Student: The target is a YceI-like domain-containing protein from Arcicella, or possibly one domain of it: MKKILLLLLTLSALESLYGQKIYISKSSSVKLFSEAPLEDISTNNKSSKLIIDFEKQEIAVKIPMNKFVFPNKLMETHFKESYAESTIYPYATFKGFFNKKVDLTKSANISISATGMLNIHGVTKMEIIEGRLVIDPNKRTIIIDSNFRVKLDDFDMKVPKVLSYKIAENVEVTTHFVLTPILGELNGTNHLTQNTQY

The starting antibody Fv is: VH: QVQLQQSGPELVKPGASVKMSCKASGYSLLMTYLGWVKQRTGQGLEWIGEIFPGVDFRYYNEKFKDKATLTADKSSNTAYMQLSSLTSEDSAVYFCARGTWSLWNSLAYWGQGTTVTVSS VL: DIELTQSPASLSASVGETVTITCRASGNVNDLLAWYQQKQGKSPQLLVYKADNLADGVPSRFSGSGSGTQYSLKINSLQPEDFGSYYCQHNLNPPYITFGGGTKLEIK

The predicted pose of the binder on its target:
């Protein structure tokens, strides 16, 4: 009886091997840059979340629009209220996939391309976003960087003419995510399997 | 091999709440787009809302945002929907369905449905 | 909000016939349109995703077409197992998901 229960517990731990190739961001930076006639506009968002499944080759990103920090508080208020309408559209999201099988057991610095649905301000566009993966298997960390441009008009984000600030039609987006395995499972039944999934 | 197993039928009184489950197997709910759909007898499909547990994302159809609450338990790979303040209009079959990124979030996998009957 | 108008609401046809079901969106859904089949008493099943891509295991007699606001599902050479209800659905924001009203396909 007790040996059967112990065997079942060990089998349950082994069966928790799925999900080992799922990584989640522990830190994030989403920067927006826009060149403007009077001064360049730059802002950062450190509250975004990225999750990626390297087995299924799927990725999702959630960006809280009210967490962009501007040096100029008037511009920050105008961005949240007038451009982003963040009380109506609280998140920008990306939901997509990538067409590259990645070996997580080896140090690497590789280019990757994700195709998916980018939603900003309630408007969805199909986008291809290029990025870079930096894999450190010893620290069990992955860095994902990207740089791309967003046309505000494509997402119905109008710059009010009465404001003293202008954001250019094109906004440069630079992202930096540091990811670790889903460690929330280490406190449960799944933590035993993280080193056996390659 | 991917399966969504829903909880059994519920017979409930008006004004009560009911909580139903959708257990996933063969795939982690952390990376799944899970939708909930209502179908009254002889009627069409009506989208309630969706949950993506991995990024703590929830979105409700406006019609249901005061009726339905979507949650998930990561450790049991199980999603839940609670319906509150039940009326006869809530008598229906409720499906969970999984969207996948490679299928552009189309609902490729469906649970078998949970029948809710609200009877006075 | 984008609404889907599906037509016809019901349709009678014989085995071996070819039928077409249409779905009109009130706004551009960027080809993010899916088709589902539901047999009575069963869960819906995905037939077509992203307007014209056949889901795995779906017979080639099914095909999707369209773009922008106009989409169609065509079923060539109807088989007995094809009778049931058909729904279109978009998964564009906002709302993230909307279903068409359905088309009941009945044996003549």

Where is the site?

Tutor: It spans target strands bearing I51, E58, K62, K95 and M117, plus loops and the tail ending at Y198. Binder residues carry VH or VL and are numbered sequentially along each chain; unprefixed residues are the target's. All structures and binding changes here are computed predictions, not measurements.

Student: If the starting design acquires VL N93→R, which way does binding move?

Tutor: Upward, most likely. The start has no reliable pose, whereas the mutant docks with this CDR-L3 arginine grazing T124. So faint a contact hardly explains the gain. This becomes the parent sequence, the best so far, on which the next mutant builds.

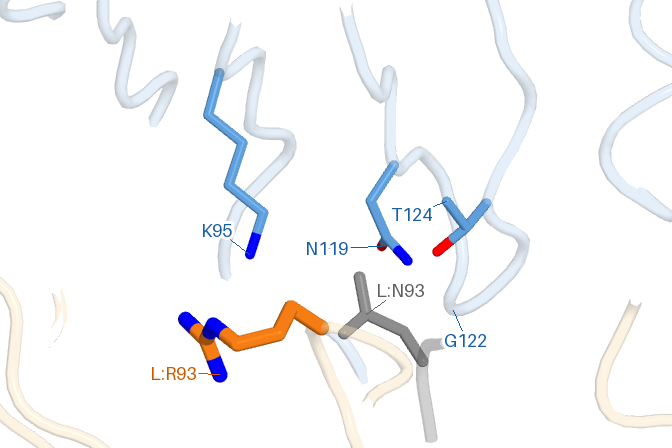
VL N93→R near target K95, N119, G122 and T124, with the old side chain gray, the new one orange and target residues blue. Each close-up shows one of several predicted models, with close polar atoms joined by dashes; the text goes by what most predictions agree on, which may be fewer bonds.

Student: Could VH L30→D, VH G54→K and VL P94→E together give a tighter hold?

Tutor: No, a far looser hold is predicted, with no reliable pose. In the parent, VH L30 rests on I182 and L186, VH G54 brushes I24 and I51, and the VL P94 backbone hydrogen-bonds to N119. Charges beside those hydrophobic residues may be costly, but no mutation can be blamed individually.

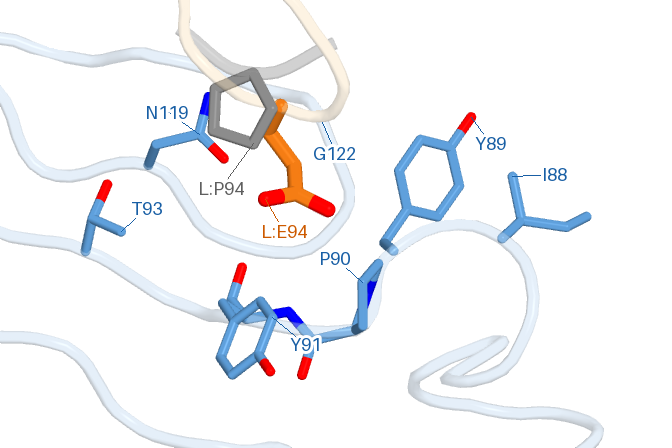
VL P94→E with target Y89, P90, Y91 and N119.

Student: Is complex formation favoured or disfavoured by VH W101→V?

Tutor: Strongly favoured, the predictions say. The CDR-H3 tryptophan hydrogen-bonds to E58 and lies against E58, I59, A60, K95 and G96. Valine sits against K95, G96, F97 and M117 in a shifted pose, where VH Y27 reaches E58, VH F52 meets K95 and VL P95 meets Y89. The smaller hydrophobic side chain probably lets the Fv settle better. This is the new parent.

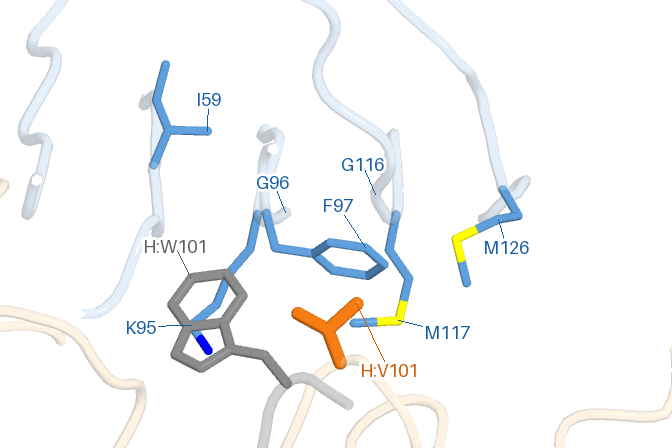
VH W101→V with target K95, G96, F97 and M117.

Student: With VH G26→A, VH V55→E and VL N30→L, where does binding go?

Tutor: Sharply downward, most likely, and the pose becomes uncertain. Beforehand, VH G26 skims K56 and VL N30 skims V123, while VH V55 in CDR-H2 nestles among K49, I51 and K62, its backbone hydrogen-bonded to K62. Glutamate might suit the lysines yet sit poorly against I51, though the three effects are inseparable.

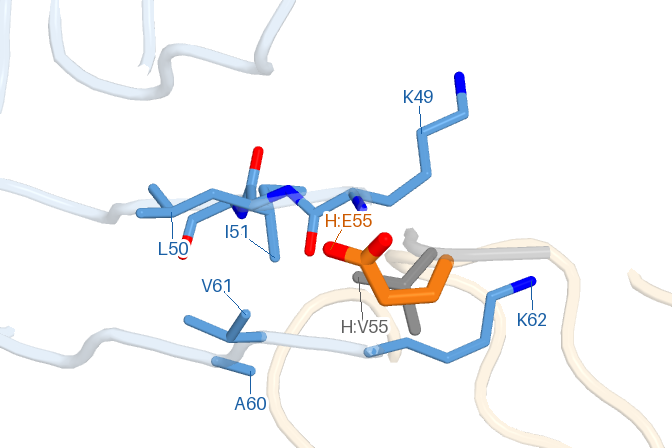
VH V55→E, laid onto the parent's pose, with target K49, I51 and K62.

Student: Could VL Y96→D tighten the hold?

Tutor: No, the modelled hold is much looser. The CDR-L3 tyrosine only grazes I88 and Y89, and aspartate makes no lasting contact. The pose shifts, bringing VL L92 to T124 and VL R93 to G122, but pulling VH Y27 off E58, VH F57 off Y91 and VL P95 off Y89. The ring may help orient the Fv.

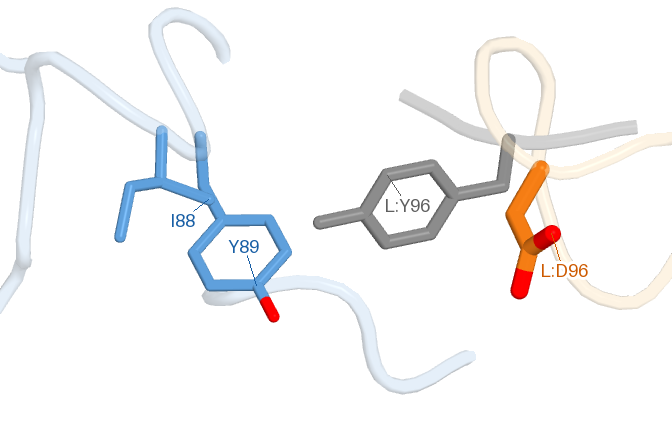
VL Y96→D with target I88 and Y89.

Student: Do VH L30→M, VH W104→K and VH N105→Y favour the complex?

Tutor: It is predicted to be heavily disfavoured, with no dependable pose. In the parent, VH L30 touches I182, VH W104 covers M117 and M126, and VH N105 adjoins M117. Charge or crowding near the methionines could be responsible, but neither is isolated.

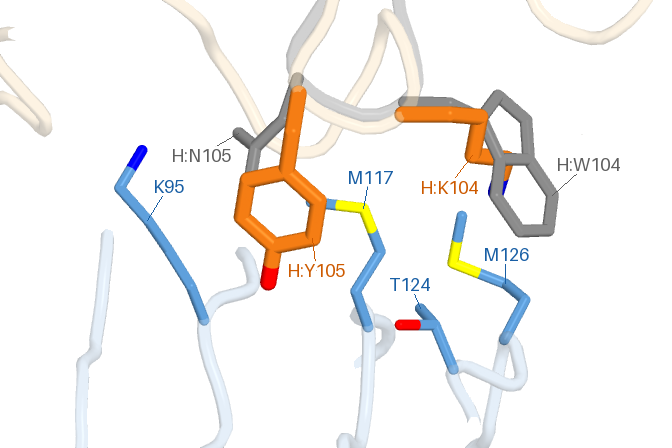
VH W104→K and VH N105→Y, laid onto the parent's pose, with target K95, M117 and M126.

Student: Which direction would VH L30→I alone take binding?

Tutor: Downward, most likely. This CDR-H1 residue trades I182 for I22 and I51, and the VH M31 backbone gains a hydrogen bond to K95. Both side chains find hydrophobic partners, so the contacts leave the decline unexplained.

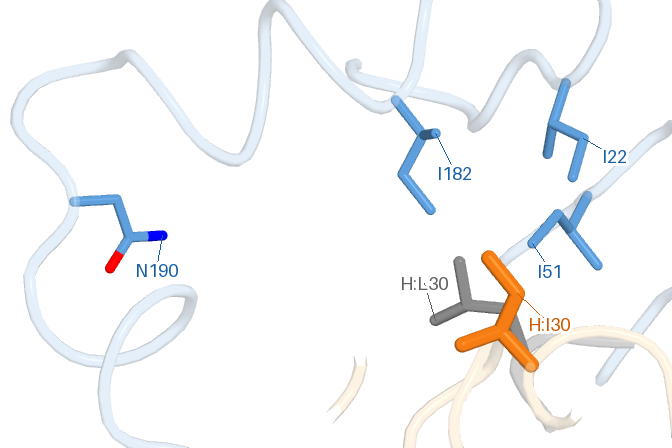
VH L30→I with target I22, I51 and I182.

Student: Could VH M31→L give a firmer grip?

Tutor: No, a far weaker one is expected, and no convincing pose remains. The CDR-H1 methionine lies along I51, I52, D53 and E58. Leucine is also hydrophobic, so shape probably matters: a flexible, unbranched chain may fit where a branched one cannot.

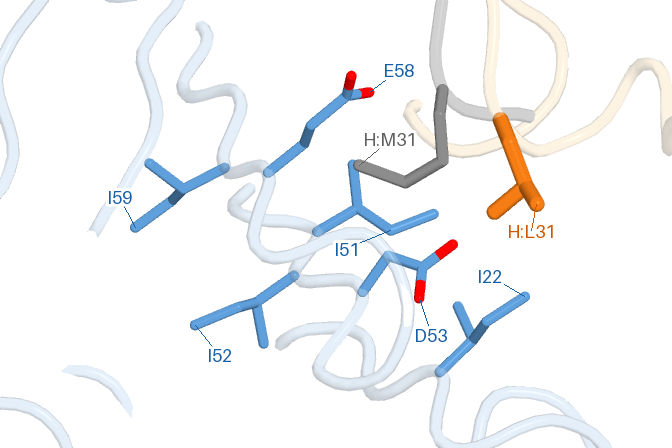
VH M31→L with target I51, I52, D53 and E58.

Student: Is complex formation helped or hindered by VL L32→F?

Tutor: Neither; predicted formation is about the same. The CDR-L1 leucine touches T124, and phenylalanine adds M117. Elsewhere, gains such as VH R58 against Y198 may offset VH Y33 leaving K95 and VL P95 leaving Y89. The parent keeps leucine.

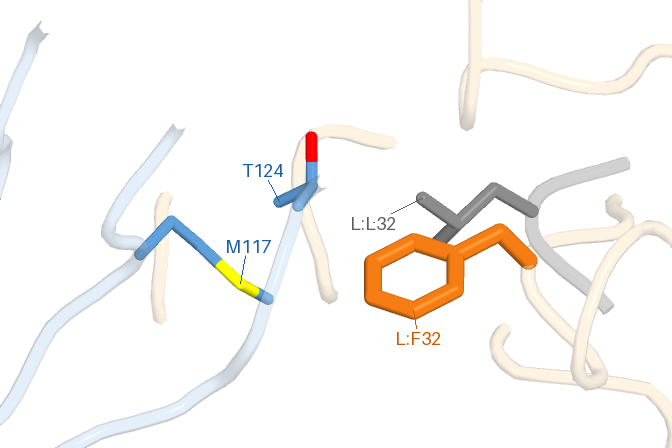
VL L32→F with target M117 and T124.

Student: Suppose the parent acquires VH F52→Y, VH N105→Y and VL L32→D. How does binding move?

Tutor: Steeply downward, most likely, leaving no trustworthy pose. The original residues contact A60 and K95, M117, and T124, respectively. An added hydroxyl, bulk or charge could each disturb that packing. VH N105→Y recurs in a poor combination, which is suspicious but inconclusive.

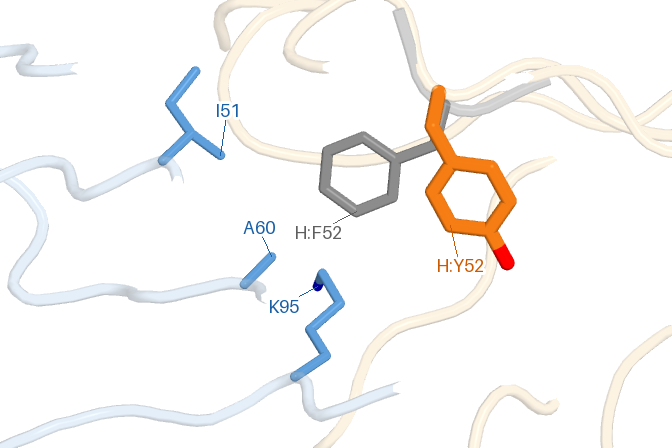
VH F52→Y, laid onto the parent's pose, with target I51, A60 and K95.

Student: Could VH Y33→Q strengthen the hold?

Tutor: No, the computed hold is looser. The CDR-H1 tyrosine leans on K95, whereas glutamine only brushes K62 and K95. The pose shifts and VL P95 loses Y89. A broad ring probably supports lysine's long hydrocarbon stem better.

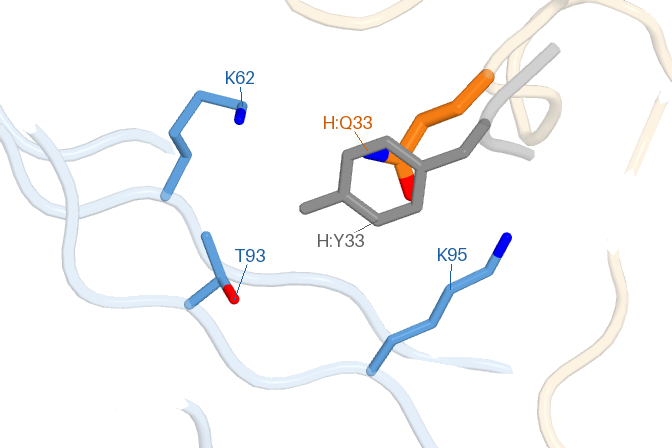
VH Y33→Q with target K62, T93 and K95.

Student: Is the complex favoured or disfavoured by VH L30→I, VH T32→D and VH F57→Y?

Tutor: Favoured, by prediction. VH T32 scarcely reaches K95, but aspartate packs against it and forms a salt bridge. VH I30 exchanges I182 for I22, I51 and Y198, while VH Y57 retains K62 and Y91. In the shifted pose, VH G26, VH R58 and VH D73 hydrogen-bond to K56, Y198 and Q197 respectively, although VH Y27 loses E58 and VH F52 loses K95. Since VH L30→I alone fares worse, the salt bridge is a plausible but unproven cause. All three mutations enter the parent.

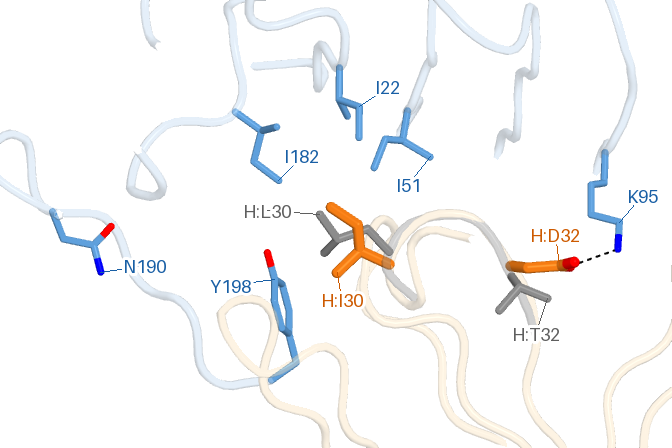
VH L30→I and VH T32→D with target I22, I51, K95 and Y198.

Student: Which way would VH W104→V move binding?

Tutor: Probably nowhere; it stays about flat. Tryptophan contacts M126 and valine contacts M117, while VH Y59 gains P90 and VH T71 loses Y198. A smaller hydrophobic residue seems sufficient at this CDR-H3 position, though the parent retains tryptophan.

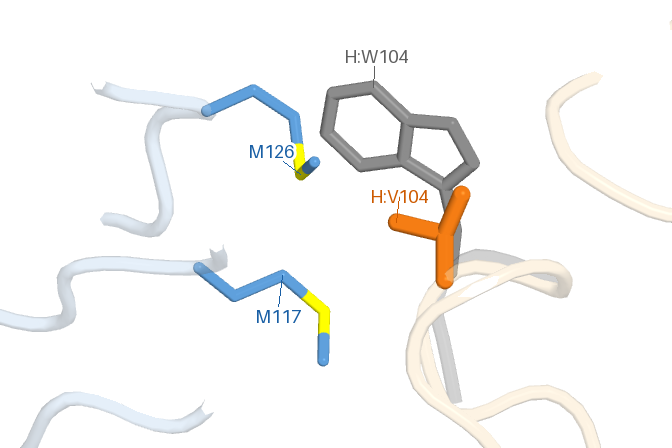
VH W104→V with target M117 and M126.

Student: Could VH D32→G give a tighter hold?

Tutor: No, a far looser one is predicted. Glycine gives up the salt bridge and hardly touches K95. VH F52 regains K95 and VH Y59 meets P90, but VH I30, VH P53 and VH R58 lose their links to Y198. This supports a role for the charge pair, although glycine may also loosen the loop.

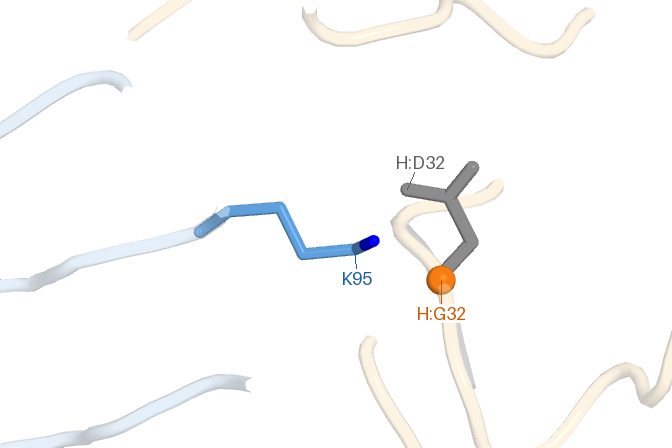
VH D32→G with target K95.

Student: Which design is best overall?

Tutor: The one carrying VL N93→R, VH W101→V, VH L30→I, VH T32→D and VH F57→Y. Its predicted binding is far better than the start's, with a confidently modelled interface: VH: QVQLQQSGPELVKPGASVKMSCKASGYSLIMDYLGWVKQRTGQGLEWIGEIFPGVDYRYYNEKFKDKATLTADKSSNTAYMQLSSLTSEDSAVYFCARGTVSLWNSLAYWGQGTTVTVSS VL: DIELTQSPASLSASVGETVTITCRASGNVNDLLAWYQQKQGKSPQLLVYKADNLADGVPSRFSGSGSGTQYSLKINSLQPEDFGSYYCQHNLRPPYITFGGGTKLEIK

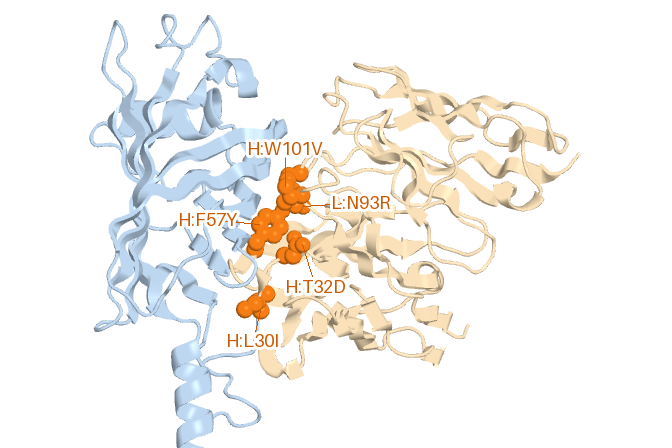
The final complex, with the target pale blue, the binder pale orange and side chains differing from the start as orange spheres.

Student: What does this target want from a binder?

Tutor: The predictions favour an interface carried mainly by VH. Around K95, they favour an acid at VH 32, an aromatic ring at VH 33 and a compact hydrophobic residue at VH 101, reaching F97, M117 and M126. Methionine suits VH 31, beside I51 and E58. VH V55 and VH Y57 cover K62, and the framework from VH T71 to VH K74 holds the target's tail, though that stretch is untested. On the VL side, they favour arginine at 93 and tyrosine at 96. VH 104 and VL 32 each tolerate another hydrophobic size, while isoleucine at VH 30 depends on context.

They argue against tryptophan at VH 101, leucine at VH 31, glycine at VH 32, glutamine at VH 33 and aspartate at VL 96. New charges at hydrophobic contacts also look risky, though that evidence comes from combined mutations.